The target is a putative MarR family transcriptional regulator from Eubacteriales.

Target sequence: MNCTSGFKIALLIKEINSKINYKVTEELKNIGLTVPQITAIKFIAHRKKVTVSELSEEMSVTKATVSGILNRLENMNIIKRIRSNEDKRIVYIVFSDEGLSLAKDIKHIMNNCFENIFSNVSKEDLISIDNHLSSLLKVVEKHL

Starting nanobody, numbered sequentially along the chain: EVQLVESGGGLVQAGGSLRLSCVASGIISEMKPMAWYRQPPGNERDWVATILSSHRIYADSVKGRFTVSRDNAKNTLYLQMNSLEPEDTATYYCWDIDNHIWGQGTLVTVSS

Structure prediction before any mutation:
């Protein structure tokens, strides 16, 4: 095989990821959340607590834009702001108790969406895909 | 397999109230995400409200006037609509998010 075959594989991975992300985003928009809100919730869920600066950097938007998103999430009782006792210049964004439950609901919707995408694929074919993708990941990791 | 049947629509004057019901043939658990949509005459369906395990989310146009709730013992989803306006005139549908199933709809007409 030559570099043309490897390039085709790289393009397929990019396109598959893009199409799956599009489908998941459309499912989550149906519950009335905006894309920026979903993105912020995902980062907060991953990090447990974050600053506005960290969210601005991760989301590639201005701090003013992040603050607007967070204000709406706070009004929905999804997040709360906690000022650091150690450095009062620092304000952390964390989930409220209700926000933790919402993150679980979002995870449920996402998992259901993935299961629907693959619902017509046999178990044998899913195992084969998993094996080949796992092997591909090892190939890529070897060159990092 | 899951069927949804809306009821409670009708003609009401502006400022009035209605409560819509959506009865499911299957179980509506607290973990099952459900939504209300509406279709104004000659327009596409618009999202109205979503009920999740601990959150209820509303479109800006209905916030403060509409309340979504559920009764798991009766497998029923509710939409309480207060302070109705002529712009709320639409066919209202409940939506099973996981299964992508719509009910048949119930017509709400709000007169001036």
């Amino acid at each position: 095989m030559n570099c043309t075959s490897g390039f085709k594989i790289a393009l397929l991975i990019k396109e598959i990821n893009s199409k799956i992300n599009y489908k998941v985003t459309e499912e989550l928009k149906n519950i009335g959340l905006t894309v920026p809100q979903i993105t912020a919730i995902k980062f907060i869920a991953h990090r447990k607590k974050v600053t506005v600066s960290e969210l601005s950097e991760e989301m590639s938007v201005t701090k003013a834009t992040v603050s607007g998103i967070l204000n709406r999430l706070e009004n929905m009782n999804i997040i709360k702001r906690i000022r650091s006792n150690e450095d009062k210049r620092i304000v952390y964004i964390v989930f409220s108790d209700e926000g933790l439950s919402l993150a679980k609901d979002i995870k449920h919707i996402m998992n259901n969406c993935f299961e629907n995408i693959f619902s017509n694929v046999s178990k044998e074919d899913l195992i084969s895909i998993d094996n080949h993708l796992s092997s591909l990941l090892k190939v890529v990791e070897k060159h990092l | 397999e899951v069927q949804l049947v809306e009821s409670g629509g009708g003609l009401v004057q502006a400022g009035g109230s209605l409560r819509l019901s959506c009865v499911a043939s299957g179980i509506i658990s607290e973990m099952k995400p459900m939504a209300w949509y509406r279709q104004p005459p000659g327009n596409e369906r618009d999202w109205v409200a979503t009920i999740l395990s601990s959150h209820r989310i509303y479109a800006d146009s209905v916030k403060g006037r509409f309340t979504v709730s559920r009764d798991n013992a009766k497998n029923t989803l509710y939409l309480q609509m207060n302070s109705l306006e002529p712009e709320d005139t639409a066919t209202y549908y409940c939506w099973d998010i996981d299964n992508h199933i719509w009910g048949q709809g119930t017509l709400v007409t709000v007169s001036s």

All structures and effects of sequence changes described here are computer predictions, not measurements.

Scoring of the first mutant, threonine 50 to histidine, isoleucine 97 to asparagine and aspartate 98 to arginine, places its predicted binding far below the running best, the starting design. There, Thr50 in CDR2 and Ile97 in CDR3 both rest against target Ile31, with Thr50 also hydrogen bonding to its backbone, while Asp98 hydrogen bonds to target His108. The mutant has no reliable pose, but polar replacements plausibly suit the greasy Ile31 side chain poorly.

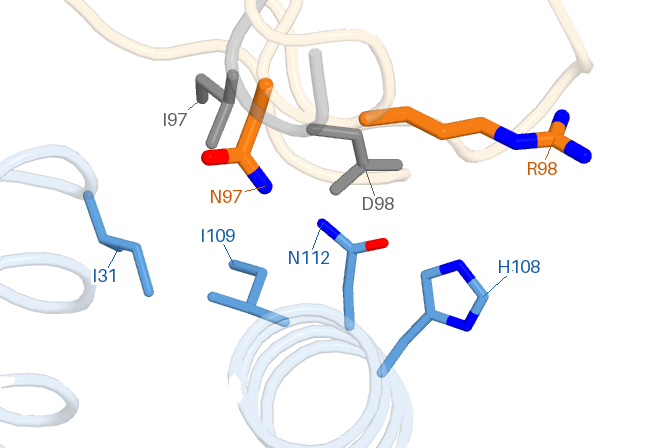
Aspartate 98 to arginine and isoleucine 97 to asparagine near target Ile31, His108, Ile109 and Asn112, with old side chains gray, new ones orange and target residues blue. In every panel, a dashed line is a polar contact in that particular model; the text follows the consensus of the predictions, so the two can differ.

Changing proline 33 to serine, threonine 50 to serine and aspartate 98 to glutamine within the binding region is predicted to strongly disfavor binding. Pro33, in CDR1, lies against target His108 and Ile109. Both serines give up nonpolar surface, which may loosen the fit, though the model cannot place this mutant with certainty.

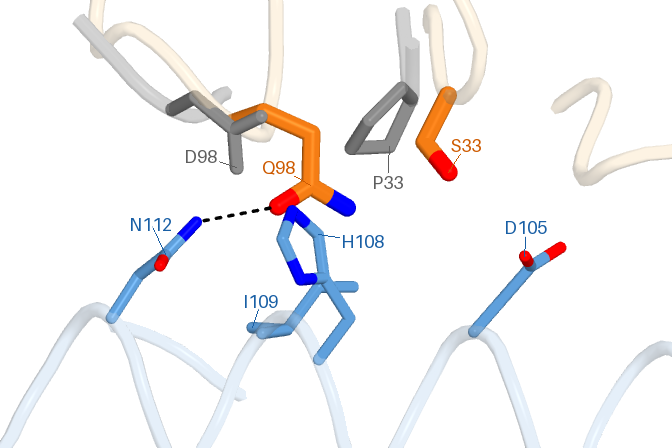
Aspartate 98 to glutamine and proline 33 to serine near target Asp105, His108, Ile109 and Asn112.

When introduced into this binder, proline 33 to arginine and leucine 52 to alanine severely impair predicted binding. No dependable pose emerges. Arginine would bring a long, charged chain toward target Ile109, and alanine is probably too short to lean on target Asp105 as Leu52 does.

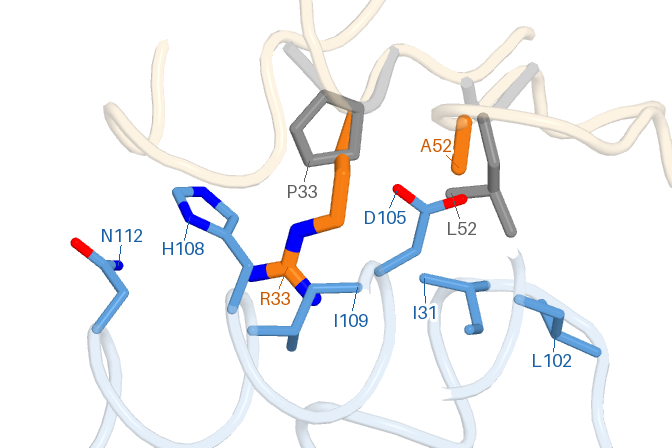
Proline 33 to arginine and leucine 52 to alanine, laid onto the earlier pose near target Ile31, Asp105, His108 and Ile109.

Computed for methionine 31 to arginine, leucine 52 to arginine and serine 54 to tyrosine: much weaker binding. Binder Met31 only grazes target Asp105, whereas Ser54 hydrogen bonds to target Ser101 and the Glu98 backbone. Arginines might seem suited to an aspartate, but the placement becomes uncertain, perhaps because the added bulk crowds CDR2.

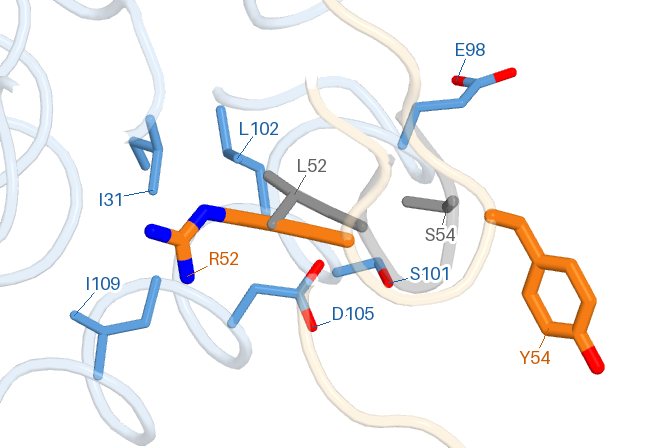
Leucine 52 to arginine and serine 54 to tyrosine, laid onto the earlier pose near target Glu98, Ser101, Leu102 and Asp105.

Scoring of serine 53 to histidine with histidine 100 to arginine puts predicted binding about level with the running best, which stays unchanged. Arg100 turns a hydrogen bond with target Glu27 into a salt bridge, but sits near the like charge of target Lys23. His53 keeps the backbone hydrogen bond to target Asp105 while losing serine's side-chain bonds to Ser101 and Asp105. Gains and losses may cancel.

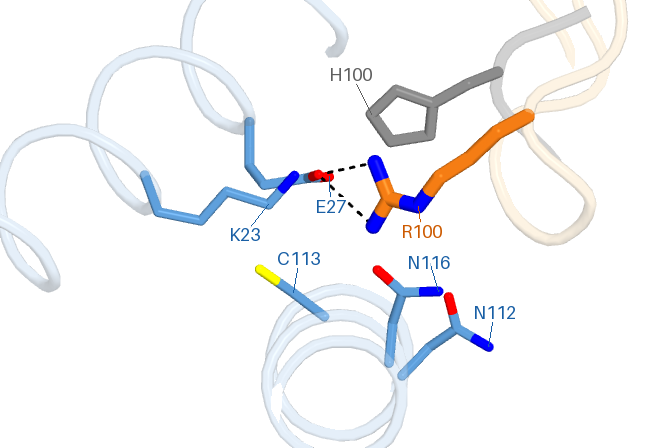
Histidine 100 to arginine near target Lys23, Glu27, Asn112 and Asn116.

Threonine 50 to valine and serine 54 to threonine, both within CDR2, strongly disfavor binding in the model, which finds no convincing pose. Valine matches threonine's shape but lacks the hydroxyl that bonds to the target Ile31 backbone. That is a plausible cause, although the extra methyl at 54 could also matter.

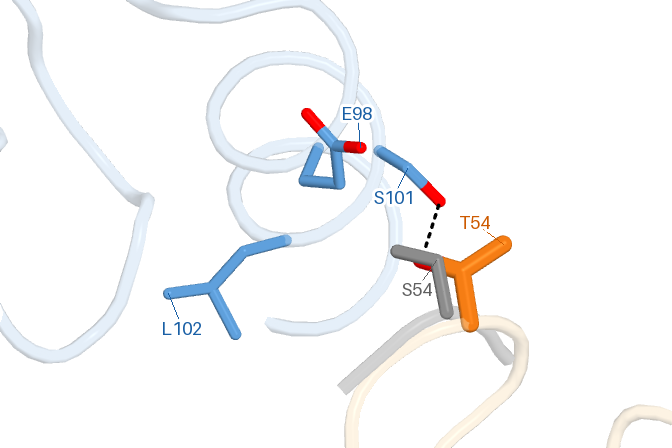
Serine 54 to threonine near target Glu98, Ser101 and Leu102.

When introduced together, proline 33 to leucine and histidine 100 to lysine improve predicted binding, and this mutant becomes the running best. Binder Leu33 keeps the contact with target Ile109 and trades His108 for Asp105. Lys100 forms a salt bridge with target Glu27, without the close approach to Lys23 seen for arginine. Binder Ile97 also reaches target Ile109, while CDR2 exchanges some contacts. Nonpolar packing and charge pairing may both contribute.

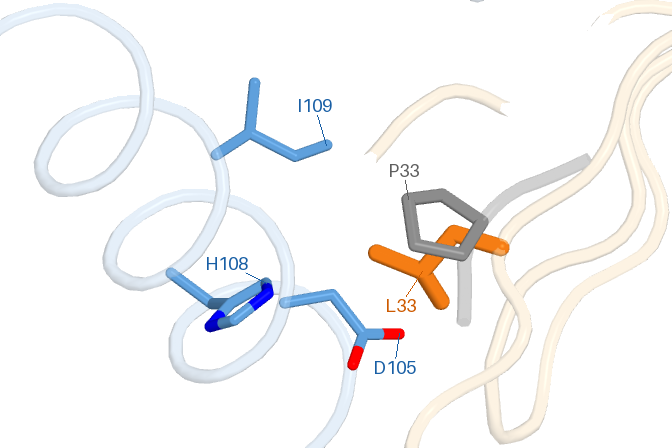
Proline 33 to leucine near target Asp105, His108 and Ile109.

Computed for leucine 52 to arginine with histidine 55 to tryptophan: far weaker binding than the running best. Leu52, now resting on target Ile31, gives way to an arginine that forms a salt bridge with Asp105. Trp55 touches target Ile31, Glu98, Ser101 and Leu102 but lacks histidine's hydrogen bonds to the Met76 and Asn77 backbone. The binder shifts, its Leu33 loses contact, and framework Tyr37 loses its bond to the target Asn30 backbone. Attractive local contacts apparently cannot repay that disruption.

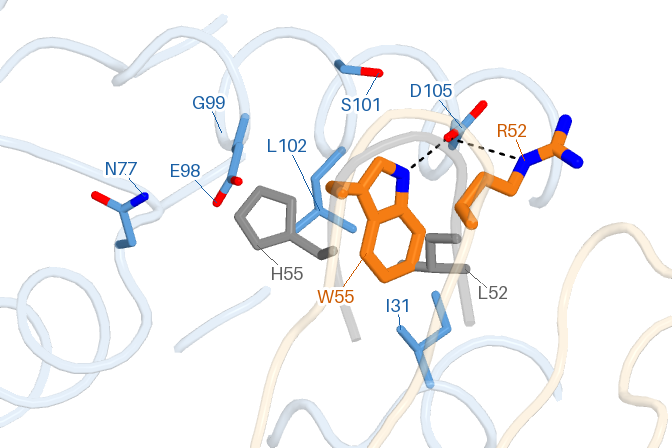
Histidine 55 to tryptophan and leucine 52 to arginine near target Ile31, Asn77, Glu98, Leu102 and Asp105.

Scoring of leucine 33 to lysine, threonine 50 to leucine and lysine 100 to arginine leaves predicted binding far below the running best. The binder moves: Lys33 finds no stable partner, Leu50 leaves target Ile31 for Ile109 and Asn112, and Arg100 lies against Glu115, with the Glu27 salt bridge gone. Since arginine 100 appeared earlier in a neutral mutant, the other two edits are likelier causes.

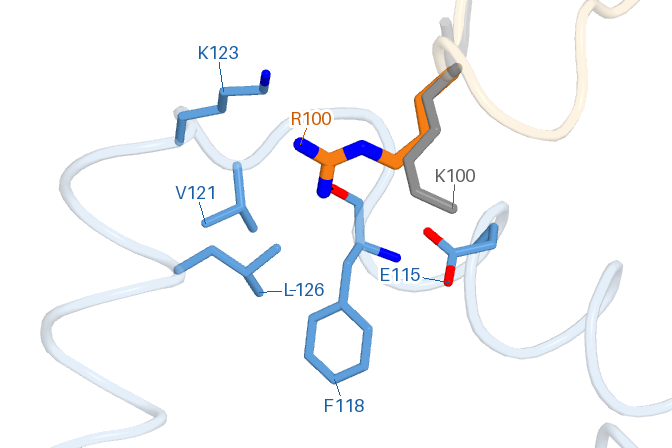
Lysine 100 to arginine, with the old binder laid onto the new pose, near target Glu115, Phe118 and Lys123.

Serine 54 to lysine, isoleucine 97 to valine and aspartate 98 to leucine within the binding loops are predicted to favor binding, and all three join the running best. Leu98 gives up aspartate's hydrogen bond to target His108 but nestles against His108, Ile109 and Asn112, bonding to Asn112 through its backbone. Val97 still touches target Ile31 and Ile109, and Lys54 rests on target Ser101 without serine's hydrogen bonds. Covering this partly nonpolar patch may be worth more than the lost bonds, though no edit is tested alone.

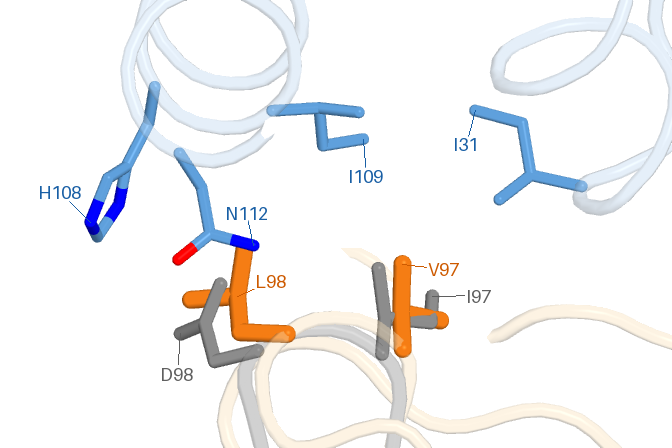
Aspartate 98 to leucine and isoleucine 97 to valine near target Ile31, His108, Ile109 and Asn112.

When introduced into this binder, serine 53 to valine and leucine 98 to serine sharply impair predicted binding and leave the pose unresolved. Valine cannot make serine's side-chain hydrogen bond to target Asp105. That bond is also absent in the neutral His53 mutant, so suspicion falls more on losing leucine's cover over target His108 and Ile109.

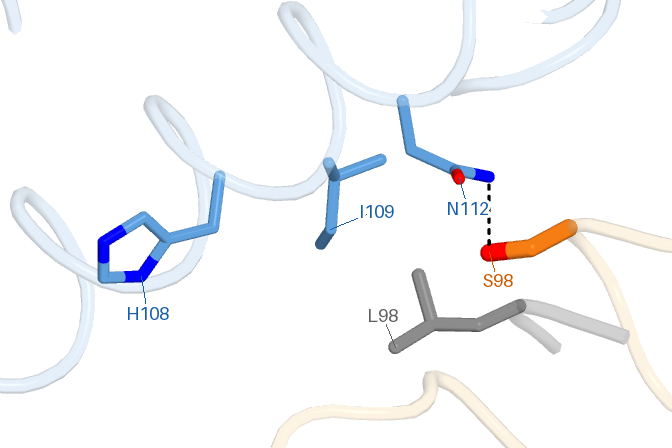
Leucine 98 to serine near target His108, Ile109 and Asn112.

Computed for serine 53 to threonine with isoleucine 57 to leucine: tighter binding, so both edits are carried forward. Thr53 retains a hydroxyl and both hydrogen bonds to target Asp105. Leu57, in CDR2, rests on target Leu33 where isoleucine touched target Met76. The fit may be snugger, but such similar contacts do not clearly explain the gain.

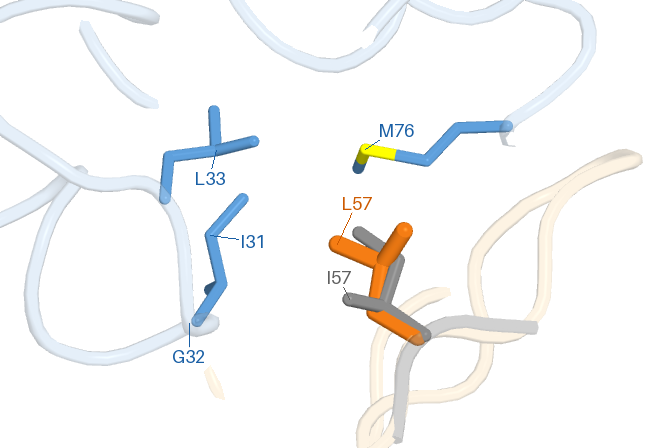
Isoleucine 57 to leucine near target Ile31, Gly32, Leu33 and Met76.

Scoring of threonine 50 to isoleucine, leucine 57 to proline and leucine 98 to tyrosine ranks the mutant's predicted binding far beneath the running best. With no trustworthy pose, there are several suspects. Isoleucine removes the hydroxyl facing target Ile31, proline may distort the binder's backbone, and tyrosine may be too large beside target His108.

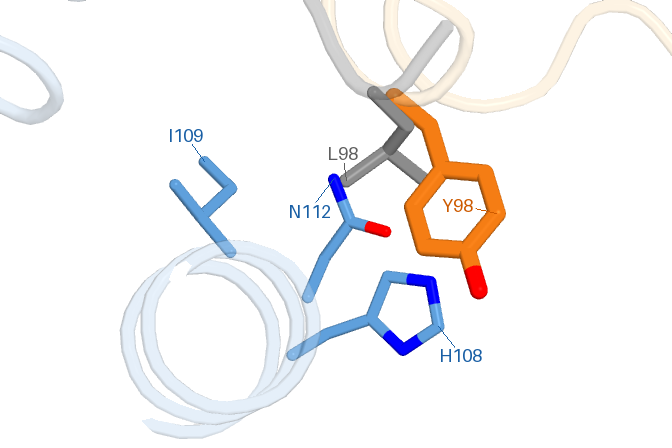
Leucine 98 to tyrosine near target His108, Ile109 and Asn112.

Threonine 53 to arginine and leucine 57 to glutamine within CDR2 are expected to strongly disfavor binding. The model settles on no clear placement. Arginine could pair with target Asp105 but may be too long for threonine's spot, and glutamine offers a polar amide to the hydrophobic target Leu33.

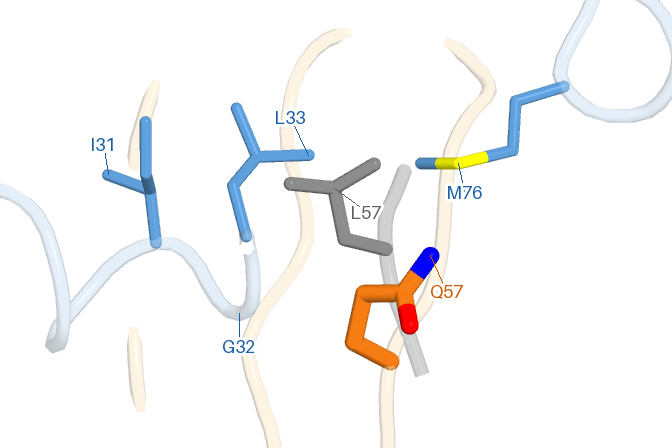
Leucine 57 to glutamine near target Ile31, Gly32, Leu33 and Met76.

When introduced together, leucine 33 to threonine, leucine 57 to phenylalanine and tryptophan 95 to alanine greatly impair predicted binding. Phe57 spreads across target Ile31, Leu33, Met76 and Leu102. However, Thr33 keeps only target Ile109, and Ala95, in CDR3, loses tryptophan's contact with target Asn30. The hydrogen bonds from binder Tyr37 and Thr50 to the target backbone also vanish, suggesting that the ring's extra reach does not offset losses around Asn30 and Ile31.

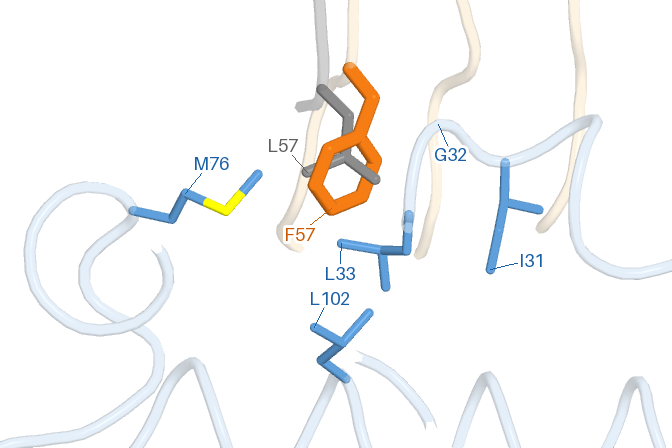
Leucine 57 to phenylalanine near target Ile31, Leu33, Met76 and Leu102.

The overall best design carries Leu33, Thr53, Lys54, Leu57, Val97, Leu98 and Lys100. It is predicted to bind far better than the start, with a confidently modelled interface.

Final sequence: EVQLVESGGGLVQAGGSLRLSCVASGIISEMKLMAWYRQPPGNERDWVATILTKHRLYADSVKGRFTVSRDNAKNTLYLQMNSLEPEDTATYYCWDVLNKIWGQGTLVTVSS

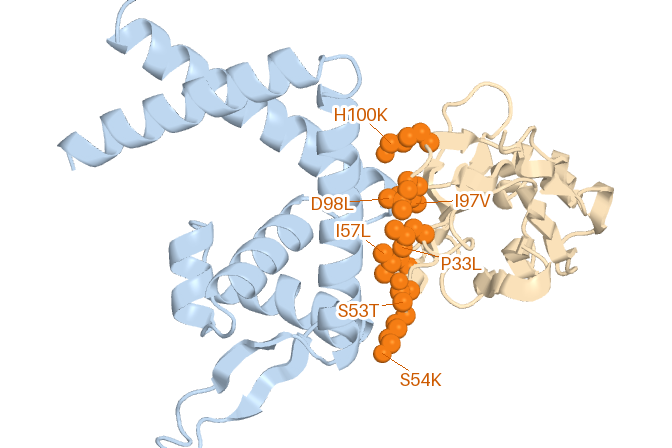
The final complex, with the target pale blue, the binder pale orange and side chains that differ from the start as orange spheres.

Against this target, the predictions favor medium-sized aliphatic side chains over the nonpolar patches: binder Leu33 and Leu98 around target Ile109, Val97 between Ile109 and Ile31, Leu52 on Ile31, and Leu57 on target Leu33. Binder Trp47 and Trp95 add aromatic cover along the target loop and helix end from Asn30 to Gly32.

They also favor a few well-placed polar groups. Binder Thr50 and Tyr37 hydrogen bond to the backbone of target Ile31 and Asn30, and every mutant replacing Thr50 fares far worse, though always alongside other edits. A small hydroxyl side chain at 53 suits target Asp105, and His55 bonds to the backbone of target Met76, Asn77 and Glu98. Lys100 pairs with target Glu27, framework Asp60 pairs with target Arg72, and position 54 accepts lysine.

Because the edits come in groups, individual effects remain inferences. Still, the predictions argue against polar or charged residues at binder positions 33, 57 and 97, shrinking Leu52, Trp95 or Leu98, and placing arginine at 52 or 53 merely because target Asp105 is nearby. Above all, they disfavor new contacts that come at the cost of the existing hydrogen bonds around target Asn30 and Ile31.